The target was a thioredoxin family protein from Heliobacteriaceae, with this sequence: MDLLRSSSFDKVIANHDVYVVKFYTNWCPDCIRTEKGFRELASAYGDKARFGTVDAEEAASLAQNHGVRGIPTVIVFRQGKEIKRLLSKDAKTKEQIDDFLQQVLI

The starting design was a 91-residue minibinder: GLRNIETAEELLAFLEETRRRVRRIAGKSLRGFRAAANAHREAYLNVFDFLDRNAGSGLSKRDVRRIEKVAHDIYREVKRANHRFFSLRLD

Here is the predicted structure of the unmutated complex.
Amino acid sequence: MDLLRSSSFDKVIANHDVYVVKFYTNWCPDCIRTEKGFRELASAYGDKARFGTVDAEEAASLAQNHGVRGIPTVIVFRQGKEIKRLLSKDAKTKEQIDDFLQQVLI
Amino acid sequence: GLRNIETAEELLAFLEETRRRVRRIAGKSLRGFRAAANAHREAYLNVFDFLDRNAGSGLSKRDVRRIEKVAHDIYREVKRANHRFFSLRLD
């Protein structure tokens, strides 16, 4: 699972058919709660997508450019273009993120 | 990291000490905020670990409420400080 930076984000996203990104901060409780679960999902869906994370405090301009207002936010890209996102109000548990990934990736 | 916390009272003592520290440093400087954010992260990791280990085993609703209250107080302090420093750092 990749740690994405502003300088490489667009290139990394474009180099994969399907890419899943979680925007987070290291102090957001919902981000902390879902951290392990997101790693498990990255493994479980590894044959369907590449996974990465963006620290929204370190890469604030990147988060802003993608319209990320709440954390965590999970965004799915296909061939470098955003196709769907899961907003922070619906991304509080591994199960919620898994349900979203099933709908988008399967 | 995870600490070796075995009882609700040990966890509460750790959280209360963390809350005092965060209140002292979170709003003082960007360095203070980063230290507070890290302390807050450590606090929540230990809360989630403790509650998982003790799920279904003798943990009183009162203790859970106390733990969650102190943890939430720490979160509020860090969030307030973030709004102060995050805005200054978004250019």

Every structure and binding outcome described here was computed, and none was measured.

The first mutant combined Y75I, V78W and F86H, and it was predicted to be strongly deleterious. In the starting design, Tyr75 and Val78 on the binder's third helix lay against the target's Trp27, with Tyr75 also reaching Pro29, while Phe86 grazed the target's Glu57. The mutant could not be placed reliably on the target, so its contacts were unknown. Reshaping the surface around Trp27 may have spoiled the fit. The starting design remained the parent, the best design so far.

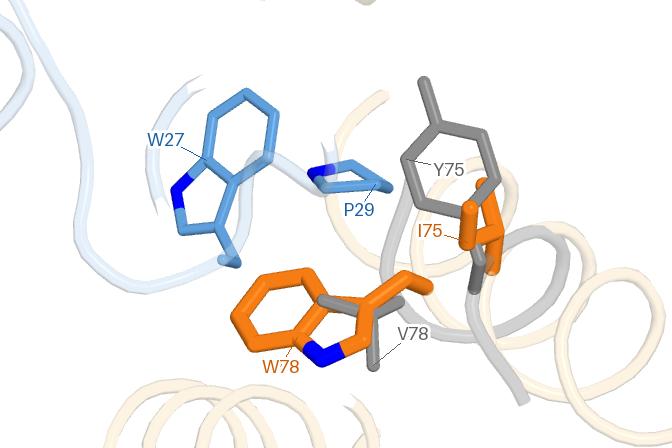
Y75I and V78W beside the target's Trp27 and Pro29, with old side chains in gray, new ones in orange and target residues in blue. Here and below, any dashes link polar atoms that lie close in one sampled model; the text counts only contacts that most of the models share.

Next came Y44T, F48Y and Y75T, together predicted to be neutral. Thr44 met the target's Pro29 and Ile32 as the tyrosine had, Tyr48 traded Ile32 for Pro29 while keeping Arg33, and Thr75 kept Pro29 but lost Trp27. The binder's Asn38 also lost its hydrogen bond to the target's Asn26. Large rings at 44 and 75 seemed dispensable in this combination, but the parent stayed.

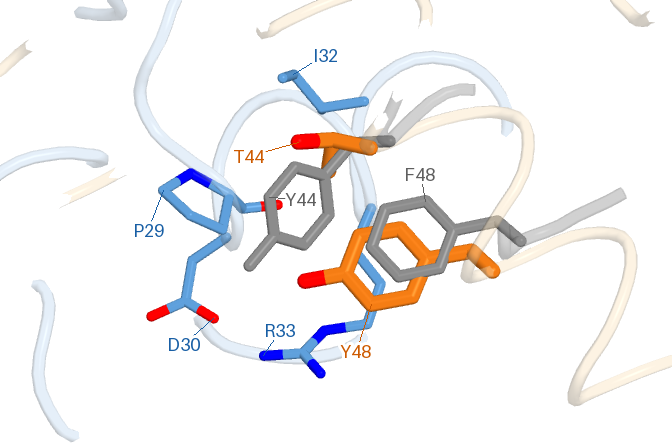
F48Y and Y44T near the target's Pro29, Asp30, Ile32 and Arg33.

The mutant carrying F33Y, L88F and R89V was expected to enhance affinity. Phe33 had simply rested on the target's Glu57; Tyr33 kept that contact and added hydrogen bonds to Glu57 and Trp27, as a hydroxyl that both donates and accepts can do. In the binder's tail, where Leu88 had made no lasting contact, Phe88 settled on the target's Ala60, Ala63 and Gln64. Position 89 stayed unengaged, but Leu90 reached the target's Ala56, and Asp91 formed a main-chain hydrogen bond with its Ile71. Either new aromatic side chain could have contributed, and all three mutations entered the new parent.

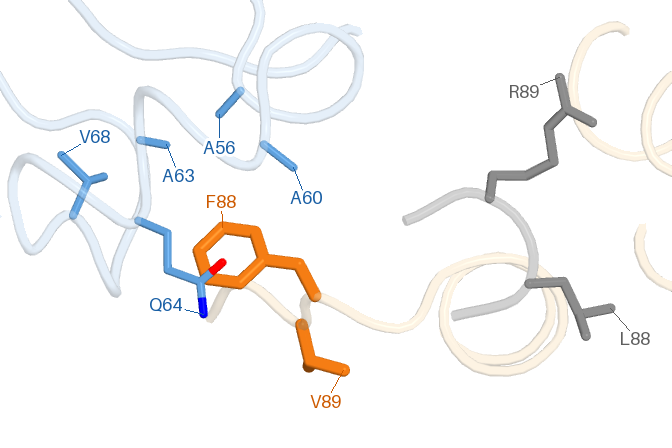
L88F and R89V, with the old binder overlaid on the new pose, near the target's Ala56, Ala60, Ala63, Gln64 and Val68.

Y33N, made alone, was expected to reduce affinity sharply. The parent's Tyr33 had bridged the target's Trp27 and Glu57, and with asparagine there, no trustworthy model of the complex emerged. Asparagine can form hydrogen bonds too, so what was missing was probably the reach and flat surface of the ring. Tyr33 was kept.

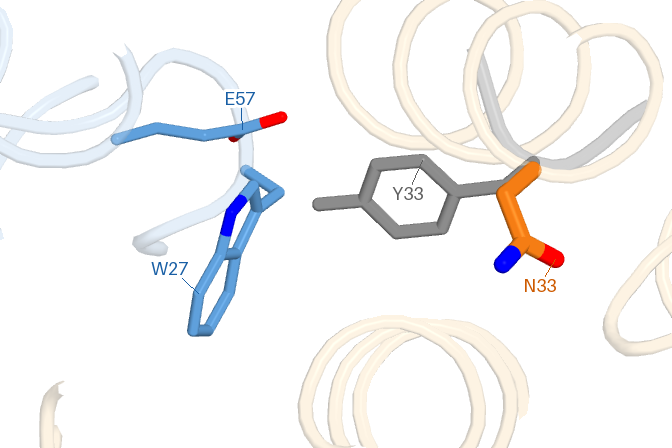
Y33N beside the target's Trp27 and Glu57.

Another single mutation, F86H, was predicted to be deleterious. In this parent, Phe86 sat against the target's Glu57, which His86 only brushed. Farther along the tail, Leu90 left the target's Ala56 and Asp91 lost its bond to Ile71. This suggested that the larger, less polar ring helped hold the tail in position, and the phenylalanine stayed.

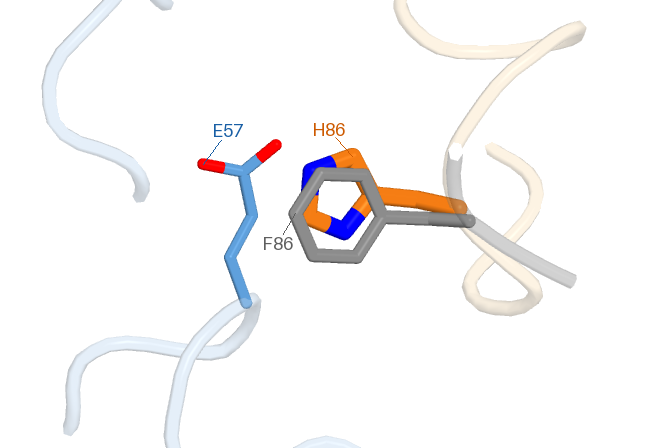
F86H next to the target's Glu57.

For Y44M, L45H and F48Q together, a large reduction in affinity was expected. These positions on the binder's second helix had covered the target's Pro29, Ile32 and Arg33. Met44 preserved the tyrosine's contacts, but His45 and Gln48 only skimmed the surface, and the tail again lost the target's Ala56 and Ile71. Polar side chains were plausibly a poor cover for this largely hydrophobic patch. The mutant was dropped.

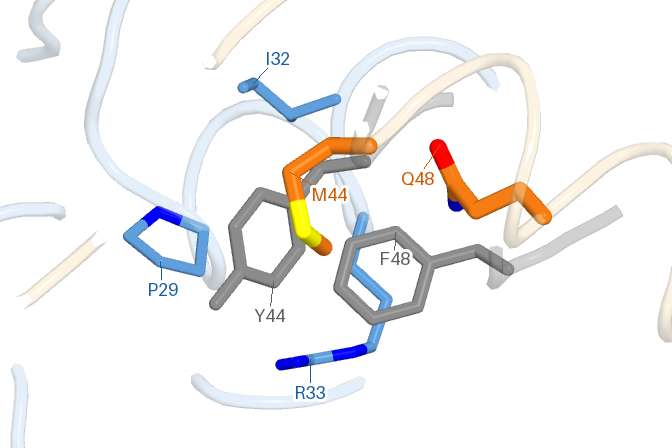
Y44M and F48Q facing the target's Pro29, Ile32 and Arg33.

The combination of Y33H, L45E and F88L was also predicted to be strongly deleterious. His33 still bonded to the target's Glu57 but no longer to Trp27, and Leu88 touched Ala56 in place of the phenylalanine's helical patch. Where Leu45 had covered the target's Ile32, Glu45 brought a negative charge close to its Glu35, a likely source of repulsion. A new salt bridge from the binder's Arg34 to the target's Glu58 came with losses at binder positions 82, 90 and 91. The parent was retained.

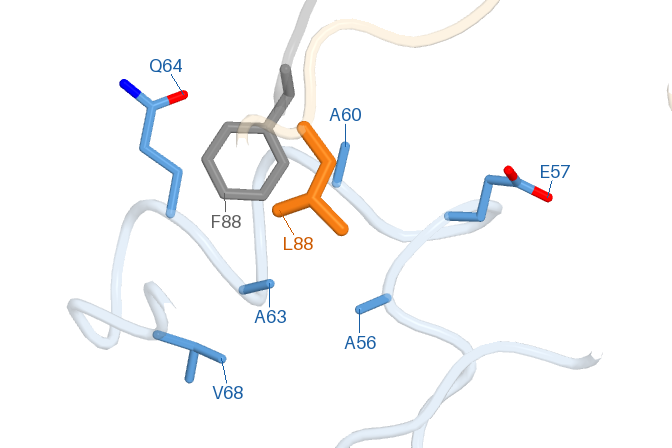
F88L among the target's Ala56, Glu57, Ala60, Ala63, Gln64 and Val68.

H40V on its own was expected to enhance affinity greatly. His40 had touched the target's Trp27 and Pro29 and hydrogen-bonded to the Trp27 backbone, whereas Val40 simply leaned on Trp27. The binder's Arg41 gained a bond to the backbone of the target's Asn26, while Tyr44 lost Ile32 and Asp91 lost Ile71. These contacts alone did not explain so large a gain. Perhaps a compact hydrophobic group fitted better beside the tryptophan and avoided the cost of burying a polar ring. This mutant became the parent.

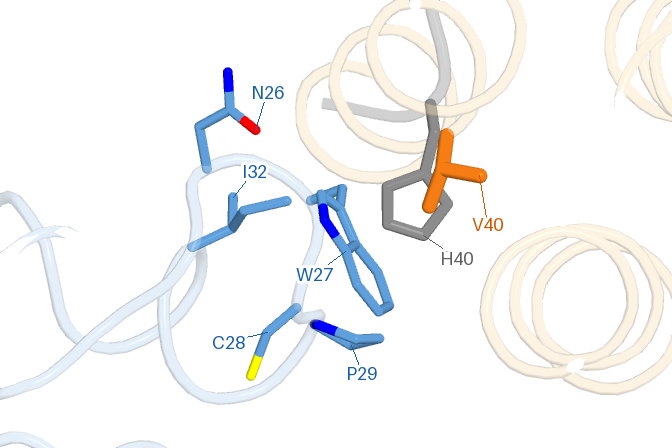
H40V near the target's Asn26, Trp27, Cys28, Pro29 and Ile32.

On that background, S87N was predicted to be neutral. Neither serine nor asparagine at this tail position engaged the target consistently. Elsewhere, the binder's Lys79 picked up the target's Trp27 and its Leu90 let go of Ala56, with no evident net effect. The mutation was not carried forward.

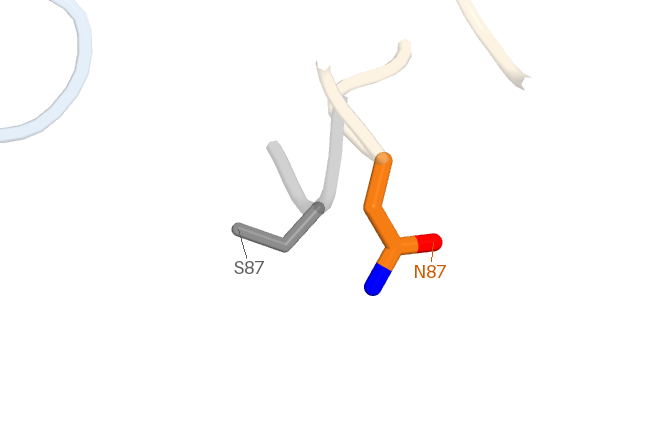
S87N, with no target residue close enough to be drawn.

V78P was expected to leave affinity about the same. Proline touched the target's Trp27 just as valine had, although Tyr33 and Asn82 of the binder lost contacts with that tryptophan and Arg41 gained one. Phe88 also shifted, from the target's Gln64 toward Ala56 and Val68. Since proline usually strains a helix, this tolerance was surprising, and the contacts did not account for it. Val78 remained.

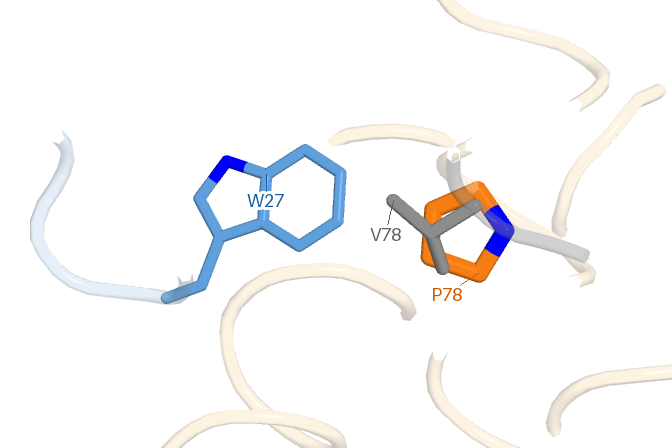
V78P beside the target's Trp27.

A mutant with R76E, A81I and F85Y was likewise predicted to be neutral. None of these third-helix positions held on to the target before or after, which fitted the outcome. The binder's Tyr33 lost its bond to Trp27, and its Phe88 moved from the target's Ala60 and Ala63 to Thr25 and Ala56, suggesting that the ring had more than one comparable resting place. The parent was unchanged.

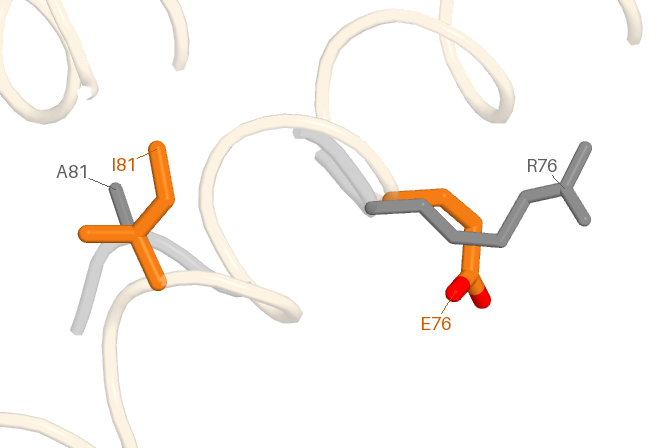
R76E and A81I, with no target residue near enough to appear.

V40L, Y44I and F48W were together expected to reduce affinity. Leu40 still met the target's Trp27, Ile44 kept Pro29 and added Ile32, and Trp48 covered the same residues as Phe48. The binder's Asn38 regained its bond to Asn26, while its Leu90 lost Ala56. Little in those contacts explained the decline; extra bulk at 40 or 48 was a possible cause, but neither was tested alone. The set was discarded.

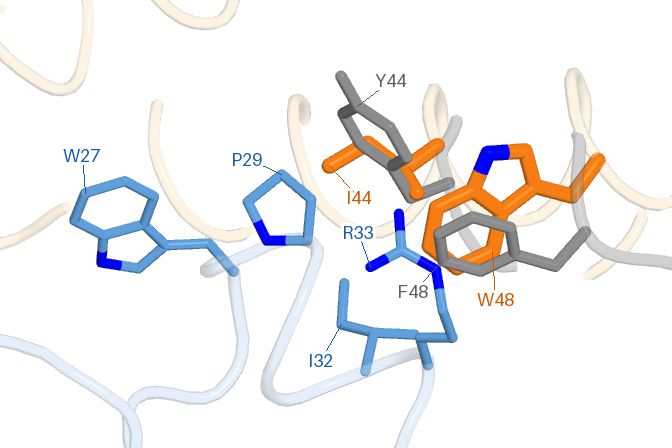
F48W and Y44I near the target's Trp27, Pro29, Ile32 and Arg33.

With R41P, F48A and D91G, the predicted effect was severely deleterious. Pro41 still touched the target's Asn26 and Ile32, but it lacked arginine's salt bridge to Glu35 and its bond to the Asn26 backbone. Ala48 no longer reached the target's Pro29, Ile32 or Arg33, and Leu45 came away from Ile32 as well. Gly91 lost the main-chain bond that Asp91 had made with the target's Arg69. Any of these losses could have mattered, and none of the mutations was kept.

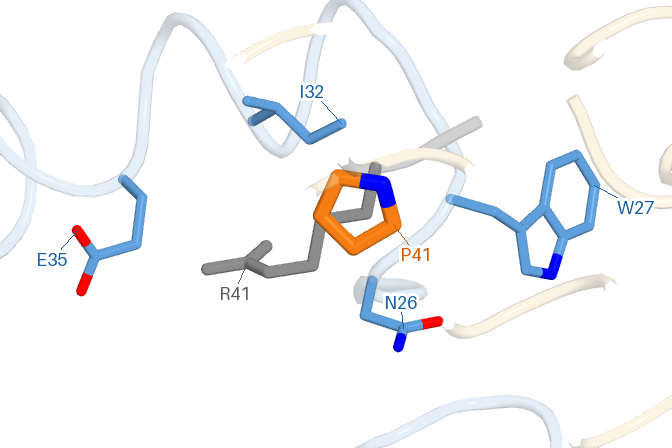
R41P beside the target's Asn26, Trp27, Ile32 and Glu35.

Then came A37S, F88Y and V89K, which were predicted to be beneficial. Ala37 had rested on the target's Trp27; Ser37 instead hydrogen-bonded to Asn26 through both side chain and backbone. Asn38 bonded to Asn26 too, as Arg41 gave up its own bond there. Tyr88 left the target's Ala60, spread across Ala63, Gln64, Val68 and Arg69, and bonded to the Val68 backbone. Where Val89 had only grazed Arg69, Lys89 bonded to it through its main chain, so the lysine's charge was not obviously involved. The added hydrogen bonds plausibly helped, though no mutation could be singled out. All three passed into the new parent.

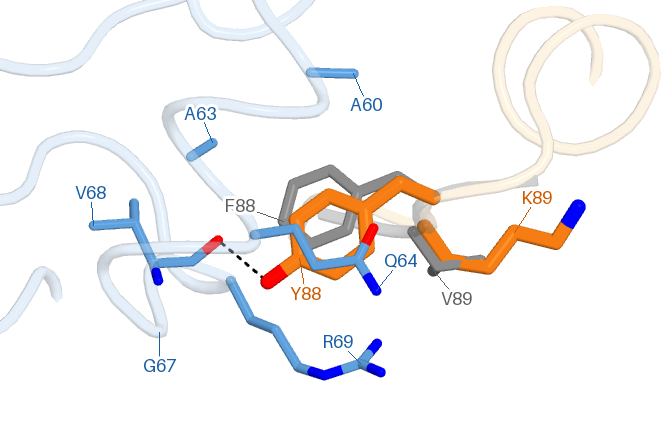
F88Y and V89K near the target's Ala60, Ala63, Gln64, Gly67, Val68 and Arg69.

A reduction in affinity was expected for Y33F, Y44W and Y75W. Both tryptophans kept the target partners of the tyrosines they replaced. Phe33 still lay on the target's Glu57 but, lacking a hydroxyl, bonded to neither Glu57 nor Trp27, and the binder's Leu90 lost touch with Trp27. The missing hydroxyl was the most visible explanation, although crowding by the larger rings could not be excluded. The tyrosines stayed.

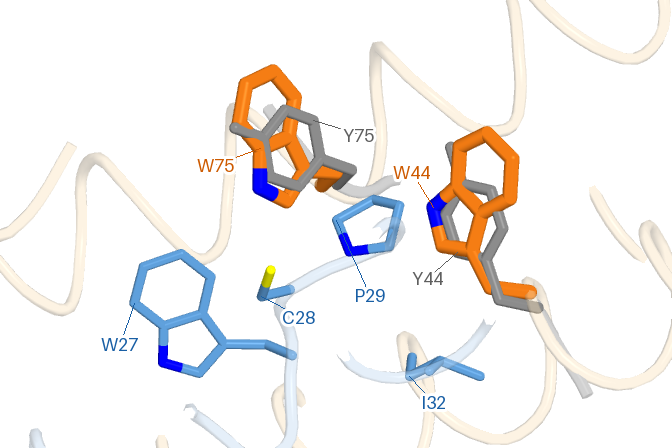
Y75W and Y44W around the target's Trp27, Cys28, Pro29 and Ile32.

The mutant bearing Y33H, A81S and Y88L was predicted to be deleterious. His33 again held the target's Glu57 without bonding to Trp27, and position 81 remained out of contact. Leu88 lay on the target's Ala56, Ala60, Ala63 and Gln64, giving up the tyrosine's hold on Val68 and Arg69. The binder's Ser37 also lost its bonds to Asn26. A thinner hydrogen-bond network was a reasonable interpretation, and the parent was kept.

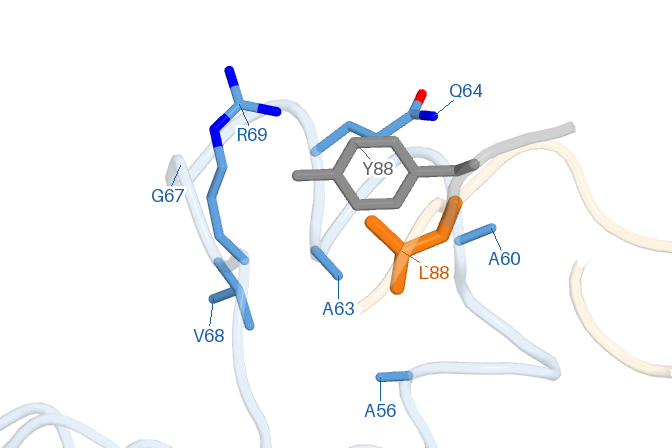
Y88L among the target's Ala56, Ala60, Ala63, Gln64, Val68 and Arg69.

N38E, D52E and R62E were expected to make little difference to affinity. Glu38 hydrogen-bonded to the target's Asn26 as Asn38 had, and binder positions 52 and 62 had no persistent partner in either form. Added negative charge seemed to be tolerated at these sites, but the mutations were not adopted.

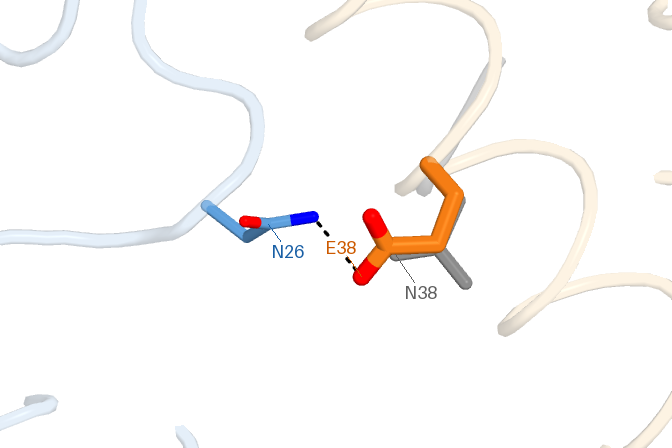
N38E next to the target's Asn26.

The single mutation R41N was predicted to be highly deleterious. Arg41 had stretched along the target's Asn26 and Ile32 and formed a salt bridge with Glu35. Asn41 offered only a hydrogen bond to the Asn26 backbone, while the binder's Ser37 lost its bonds to that residue and Tyr88 shifted toward the target's Glu57. Arginine's length and positive charge probably both mattered, which also fitted the earlier mutant containing Pro41. Arg41 was retained.

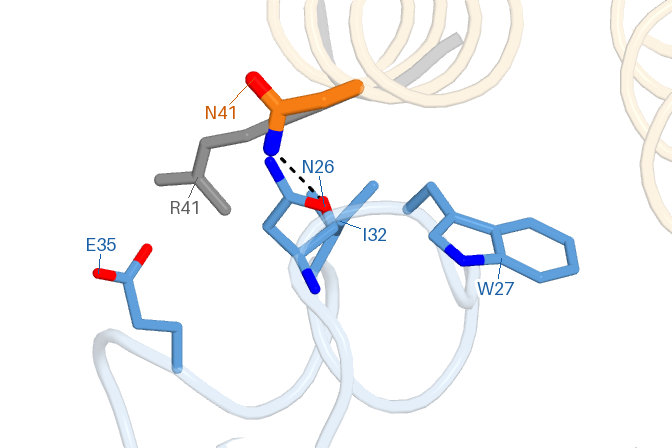
R41N facing the target's Asn26, Trp27, Ile32 and Glu35.

The best design overall was therefore the parent produced by A37S, F88Y and V89K. It differed from the start by F33Y, A37S, H40V, L88Y and R89K, which together were expected to enhance affinity greatly, and its interface was modelled with confidence. Its sequence was: GLRNIETAEELLAFLEETRRRVRRIAGKSLRGYRAASNAVREAYLNVFDFLDRNAGSGLSKRDVRRIEKVAHDIYREVKRANHRFFSYKLD

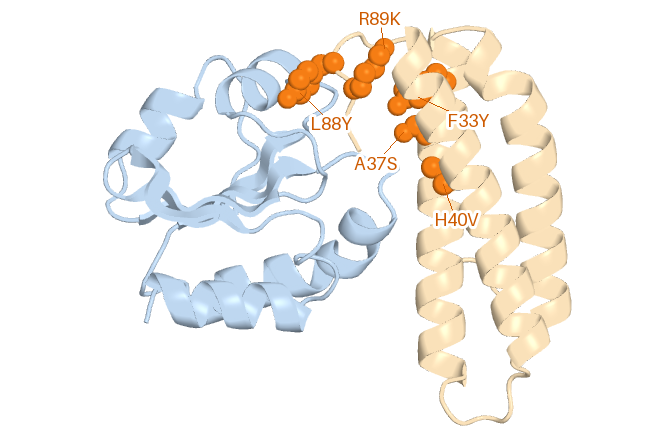
The whole final complex, with the target in pale blue, the binder in pale orange and the side chains that differ from the start as orange spheres.

Taken together, the predictions favored a binder that surrounded the target's Trp27 and hydrogen-bonded to the polar groups nearby. The clearest gain came from a compact hydrophobic valine at binder position 40. Tyrosine suited position 33, where it linked the target's Trp27 and Glu57, and arginine suited 41, where it crossed Ile32 to pair with Glu35. Polar side chains at 37 and 38 engaged the target's Asn26, while leucine at 45 and phenylalanine or tyrosine at 48 covered the patch formed by its Pro29, Ile32 and Arg33.

In the binder's tail, the predictions favored phenylalanine at 86 and an aromatic ring at 88, with tyrosine able to reach the backbone of the target's Val68, followed by main-chain bonds to its Arg69 and Ile71. The preferences at 37, 45, 48 and 88 rested on combined mutations and were less certain. Binder positions 44, 75 and 78 tolerated some smaller replacements, whereas every mutant with tryptophan at one of them fared worse. The changes most clearly disfavored were asparagine at 33 or 41 and histidine at 86. The combined mutants also argued against a small or strongly polar residue at 48, and against a polar residue at 45, including an acid beside the target's Glu35.